Interviewer: One phenylalanine stands out at this site on ScpB, a subunit of the SMC-Scp complex from Chlamydiia, because two helices of our 65-residue minibinder meet over its ring.

The target sequence is: MAREINLFEQEQIEIISPEKEEQSSNLSSALPDVLDQLQAAQKTQQQERFARQHAKRVIEALLFVSSDPLPFTKIREVVDTFEPLKPRIVRDLIMELQEEYLSQQRAFRLEEIAQGFLLRTCEEYSPYIDILLRNKRTEKLSQASAEVLAIIAYRQPITRPQMEAIRGVDCSGIVQNLLERQLIEALGKLEAPGRPTLYGITKDFLKHFGLRDIQELSTHEVL

The starting binder is: SHYYFNEMFDIVIEYVKANKGVPEEEKQRDLEFLKKLRKKFRKGEASNAYSLKVILELQFYYLEK

Backbone model:
């Protein structure tokens, strides 16, 4: 018996055998009514299973066509147009897809990235993908950009004078480049003389590095 | 992205090698750790979050000496 994914209730409705006269007294007409109720419940469960499997295929299609992380709320928005499922059920379907891609040893995985969901290729295939896409130097980070990015990642919200105090050298060109790459963004102004701009990490940073959110950089990881 | 990790590993490794303010024995331990982590990362045995955390922490540490 194939166990469907834990996203579906495993409740089975059994047809009670009428051969055994258990506790039954003077209820000779009750068996047909019980059987009708059991059959109706079974049909309702089958309809719910079908709706959940359809929603699962829809979620898969949404993930396949998305180039950006797809927020849970947007997934629910689409599913709600044809089948209003509880949030837990939708989350279970997403986890089921994730497990399917892992157990089938696909070249891609379903990951939670930048507070959304995305399909990404497995890292071990990067050398082949690089060949196809031609490794372009204009996409490479300079050493100075990596330094400033590290400062911002760990000290955000931070101003350019504060970065320059840590680095000991000017950051203006590097900050401009990181803004143009959309790896950092302006978060507002510091309430201090001159009202310098505060900078922080973007969702595009999270997407490029495959992080769920920025707090993941503070989270303990099990090796 | 996944392509940035290869460059970030290259960058932090060279950054550690070039540093003059940290004792050589400490640098060699950090370089050995980075090389092992990079191998695990390529095999999918280290997460993106952990790998990036190590890279950024080492860059920040070596920046401050």

Designer: That is the target's Phe209, met by binder helices 1 and 3. All the structures here are predicted, and every effect on binding is computed from their interfaces rather than measured.

Interviewer: What does L52P do in binder helix 3?

Designer: Leu52 sits against the target's Phe205, Phe209, Leu211 and Leu217. The replacement is predicted to weaken binding, so the start remains the current lead. The pose shifts, proline meets target Phe209, Gly210 and Leu211, and binder Asn48 loses its hydrogen bond to the Phe209 backbone. Proline probably strains the helix and fills this hydrophobic patch poorly.

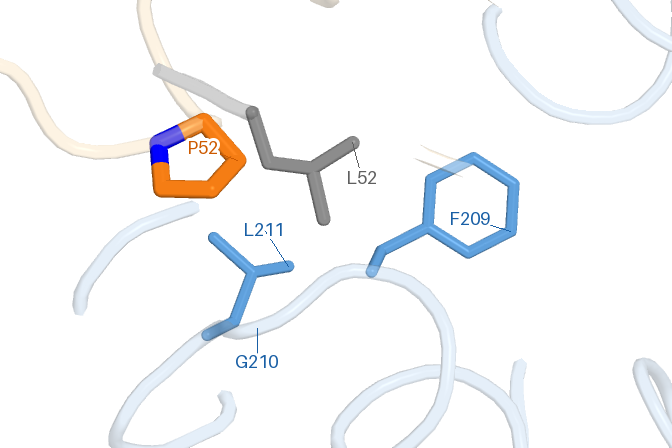
L52P near target Phe209, Gly210 and Leu211, with the old binder laid onto the new pose, the old side chain gray, the new orange and target residues blue. Throughout, dashed lines are the polar contacts of just the one model drawn; the text goes by what most predictions agree on, which may be fewer bonds.

Interviewer: What about Y4H with L63E?

Designer: Tyr4 in helix 1 rests on target Leu183, His208 and Phe209, and Leu63 in helix 3 on target Ile151. This mutant is far inferior by the score and is dropped. It cannot be placed reliably, so its contacts are unknown. Both replacements make a packing side chain more polar, a plausible cost, but neither can be blamed alone.

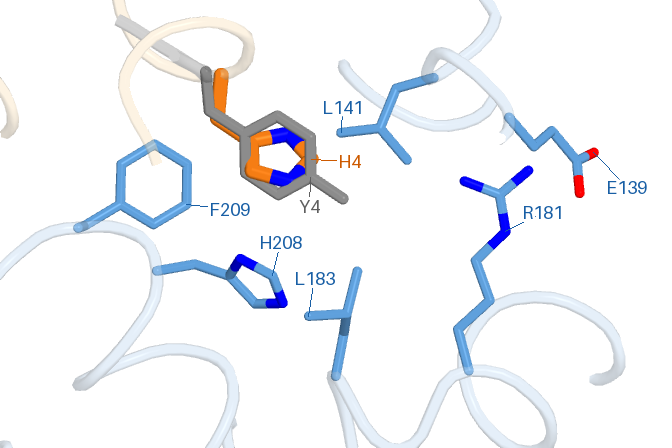
Y4H, with target residues including Leu183, His208 and Phe209.

Interviewer: And M8F with L52F?

Designer: Met8 in helix 1 touches target Leu141, Ala146 and Phe209, while Leu52 occupies its hydrophobic patch. Computed binding goes down, and both originals stay. Binder Phe8 adds target Leu149, but Phe52 loses target Leu211. Rigid rings may fit less well here, though the pair hides which one matters.

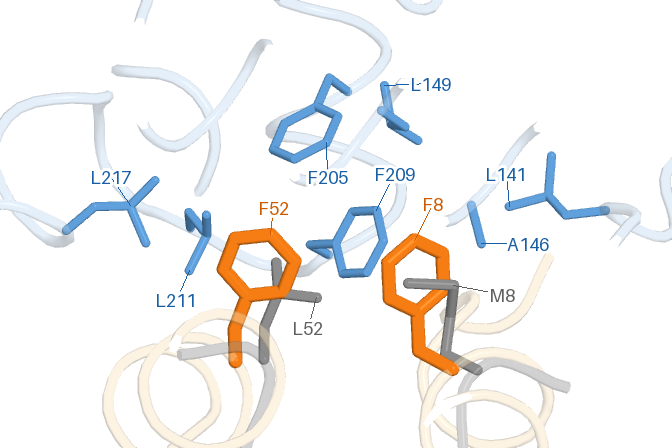
M8F and L52F among target Leu141, Leu149, Phe205, Phe209 and Leu211.

Interviewer: How do S47H and Y50I fare together?

Designer: Ser47, in a binder loop, has no lasting partner, and Tyr50 in helix 3 leans on target Glu221. The score is about level, so neither is kept. Neither new residue holds a steady contact, suggesting that the Glu221 contact matters little.

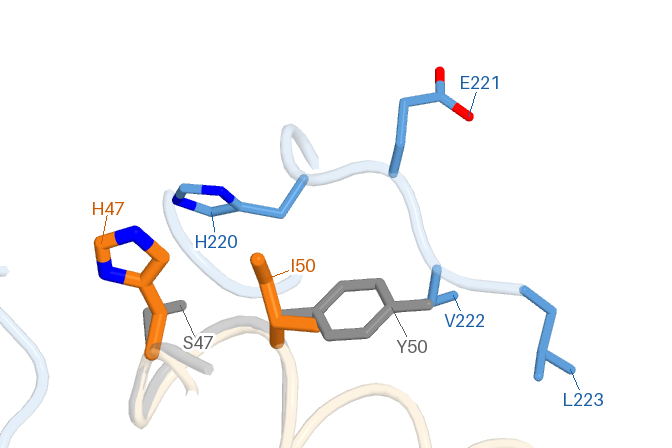
S47H and Y50I, with target His220, Glu221, Val222 and Leu223.

Interviewer: What happens with E7I in helix 1?

Designer: Glu7 lies against target Lys140 and hydrogen bonds to the backbone of target Leu141. Predicted binding hardly changes, and the current lead stands. Isoleucine rests on Leu141 instead, perhaps trading the polar bond for nonpolar contact of similar worth.

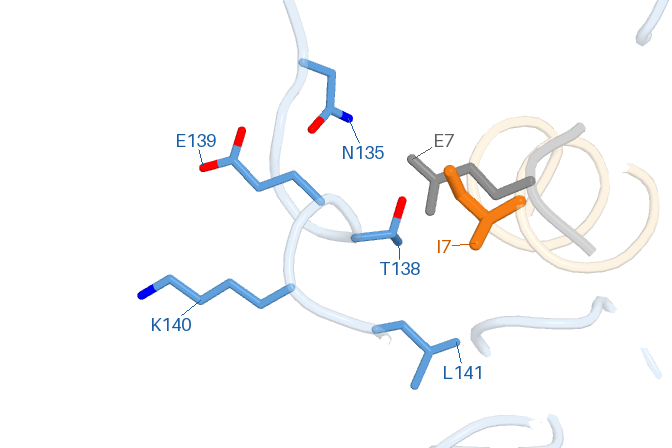
E7I beside target Glu139, Lys140 and Leu141.

Interviewer: And I11V, a turn along that helix?

Designer: Ile11 contacts target Leu141, Gln143 and Ala146. The mutant is predicted to bind more tightly and becomes the current lead. Valine keeps Gln143 and Ala146. Elsewhere, binder Phe60 gains target Tyr154, and binder Arg42 forms a backbone hydrogen bond with target Glu124. The smaller side chain may let the binder settle more comfortably.

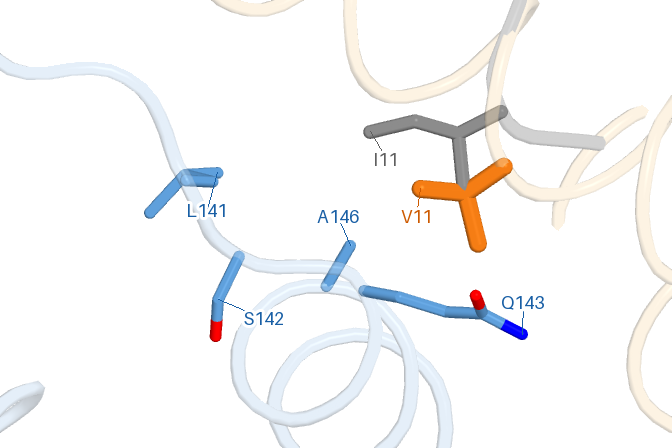
I11V facing target Leu141, Gln143 and Ala146.

Interviewer: What does H2F do in the binder's opening loop?

Designer: His2 touches target Glu123 and hydrogen bonds to target Ser126. Computed binding is essentially unchanged, so histidine stays. Phenylalanine only grazes target Arg120 and His208, which suggests the old contacts are dispensable.

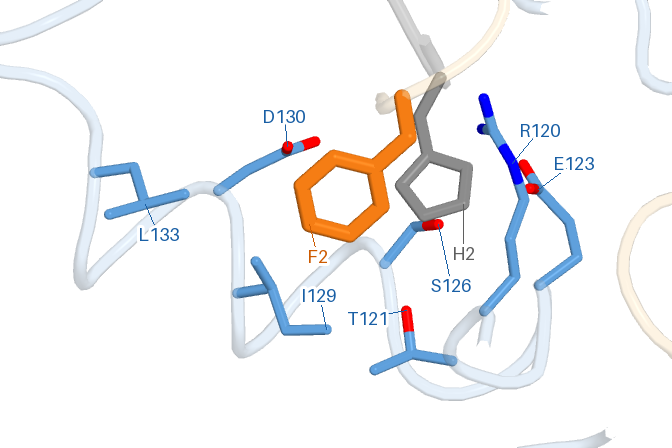
H2F near target Arg120, Glu123 and Ser126.

Interviewer: How about Q59M in helix 3?

Designer: Gln59 only brushes target Ala146, Glu147 and Ala150. The replacement is expected to help and is carried forward. Methionine settles on Ala150, while binder Met8 gains target Leu149 and binder Val11 gains target Glu147. A flexible nonpolar chain probably suits the alanine's methyl group better than an amide does.

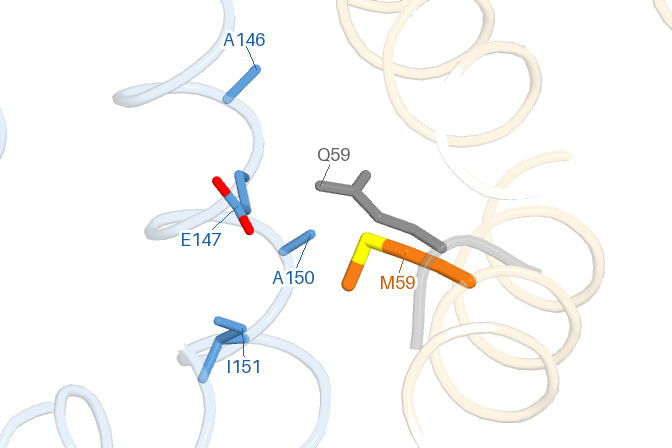
Q59M opposite target Ala146, Glu147, Ala150 and Ile151.

Interviewer: And R42K in helix 2?

Designer: Arg42 has that backbone bond to target Glu124. The mutant scores much the same and is set aside. Lysine keeps the positive charge but merely skims target Glu123 and Glu124, so the bond appears to contribute little.

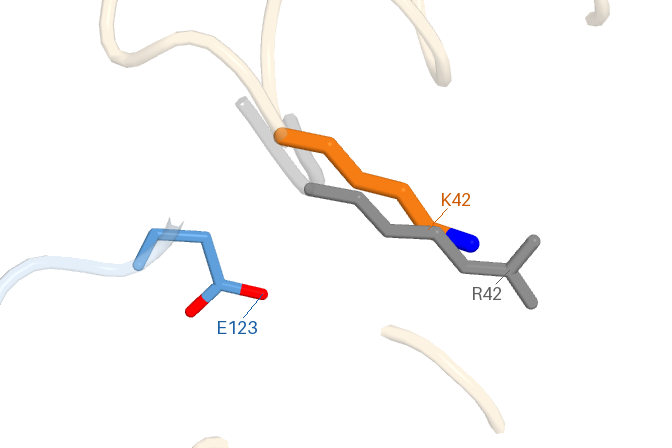
R42K with target Glu123.

Interviewer: What does E7V give?

Designer: In the current lead, Glu7 touches target Leu141 and bonds to its backbone. Predicted binding holds about steady, and glutamate remains. Valine still touches Leu141, and binder Tyr3 picks up a hydrogen bond to that backbone, possibly compensating.

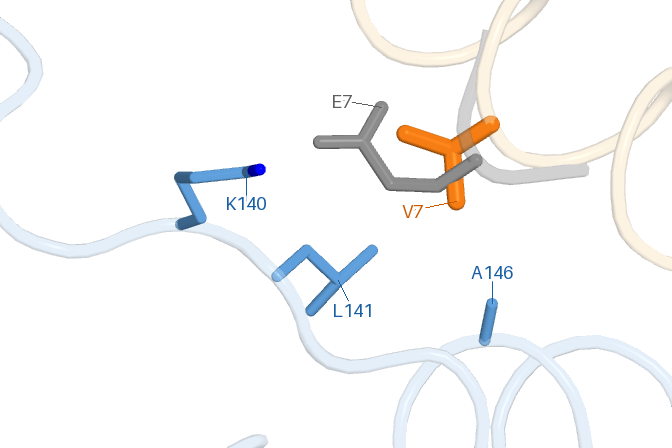
E7V alongside target Lys140, Leu141 and Ala146.

Interviewer: Suppose H2F comes with E14M?

Designer: His2 now lightly touches target Glu123, Ser126 and Arg137, and Glu14 in helix 1 just reaches target Gln143. The score shows no real difference, so neither is adopted. Met14 lies against Gln143, while Phe2 makes only glancing contacts. Both binder positions seem peripheral.

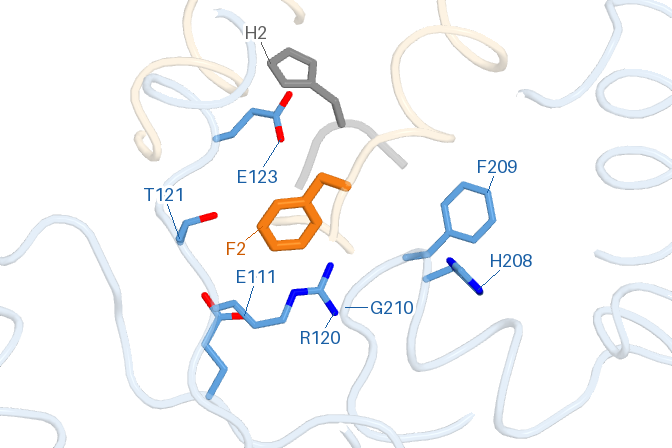
H2F amid target Arg120, Thr121, Glu123 and His208.

Interviewer: What about Y15R with F60V?

Designer: Tyr15 in helix 1 touches and hydrogen bonds to target Glu147. Phe60 in helix 3 covers target Ile151, Tyr154 and Arg155. Computed binding goes up, and both join the current lead. Arg15 forms a salt bridge with Glu147, and Val60 retains Ile151 and Tyr154. Nearby, binder Leu56 gains target Ala153. Charge pairing, a closer fit of helix 3, or both could be responsible, since no mutant separates them.

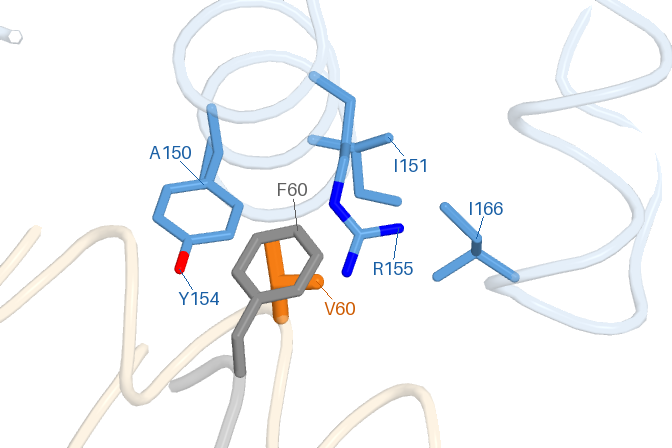
F60V next to target Ile151, Tyr154 and Arg155.

Interviewer: How does V11A compare?

Designer: Val11 sits on target Gln143 and Ala146. The mutant is predicted to bind about equally well, so valine stays. Alanine gives up that packing but makes a backbone hydrogen bond to Gln143, and binder Met8 gains target Ala150. These changes may cancel out.

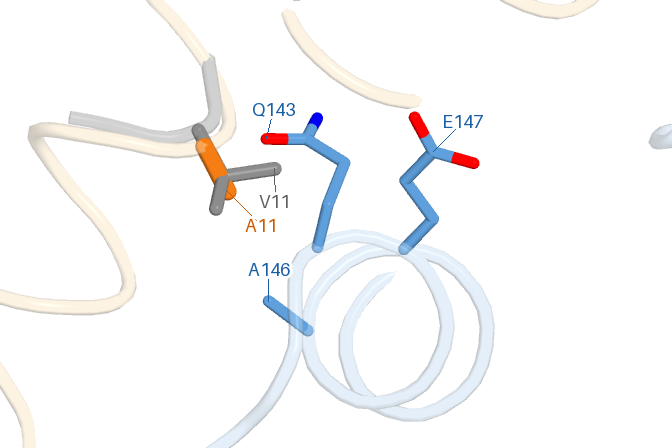
V11A by target Gln143, Ala146 and Glu147.

Interviewer: And E14N?

Designer: Glu14 has only its faint contact with target Gln143. The replacement is expected neither to help nor to hurt, and is left out. Asparagine hydrogen bonds to Gln143, but a bond at the edge of an interface may do little more than replace one to water.

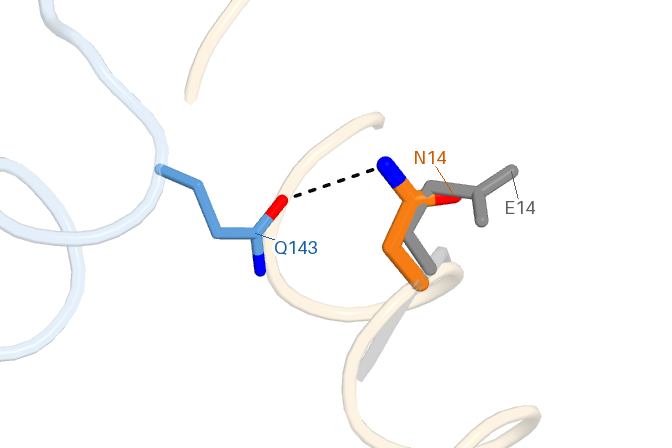
E14N with target Gln143.

Interviewer: What comes of Y50W?

Designer: Tyr50 has no persistent target contact in the current lead. Computed binding scarcely moves, and tyrosine is retained. Tryptophan reaches Leu223 at the very end of the target chain, which may be too mobile to offer an anchor.

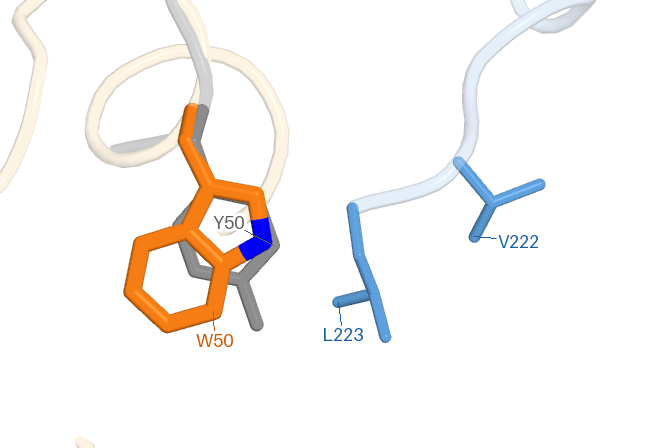
Y50W near target Val222 and Leu223.

Interviewer: What does E7I do in this background?

Designer: Glu7 now rests on target Leu141 without the hydrogen bond. The replacement is predicted to strengthen binding and is kept. Isoleucine only brushes target Lys140, Leu141 and Ala146, while binder Met8 gains target Ala150 and binder Val11 makes a backbone bond to target Gln143. Those same gains accompany the neutral V11A, so the contacts do not readily explain the result. Since E7I and E7V are neutral earlier, glutamate may be easier to give up once its hydrogen bond is gone.

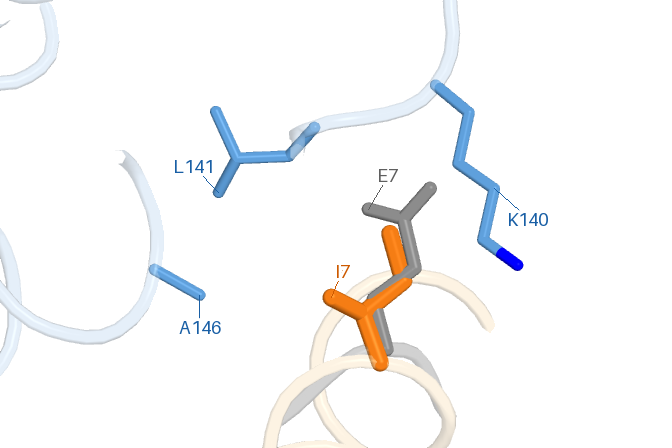
E7I with target Lys140, Leu141 and Ala146.

Interviewer: Which design ranks highest overall?

Designer: The one carrying E7I, I11V, Y15R, Q59M and F60V. It is far superior to the start by the score, and its interface is predicted with confidence.

Its sequence is: SHYYFNIMFDVVIERVKANKGVPEEEKQRDLEFLKKLRKKFRKGEASNAYSLKVILELMVYYLEK

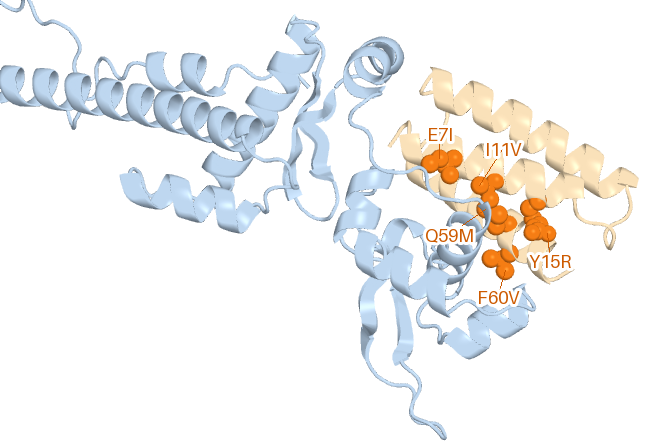
The whole final complex, with the target pale blue, the binder pale orange and side chains that differ from the start as orange spheres.

Interviewer: So what does this target want from a binder?

Designer: The predictions favor a hydrophobic center, with binder Tyr4, Phe5, Met8 and Leu52 around target Phe209 and binder Asn48 bonded to its backbone. Binder Leu56, Met59, Val60 and Leu63 extend that surface over target Ala150, Ile151 and Tyr154. Methionine is preferred to glutamine at binder position 59, and valine or alanine to isoleucine at 11. Isoleucine at 7 is favored only in the later background.

At the rim, the best model pairs opposite charges: binder Arg15 with target Glu147, and binder Glu64 with target Arg155. The replacements tried at binder positions 2, 14, 42, 47 and 50 make little difference, even when they add a contact. The predictions argue against proline at 52, phenylalanines at 8 and 52 together, and the polar pair of histidine at 4 and glutamate at 63.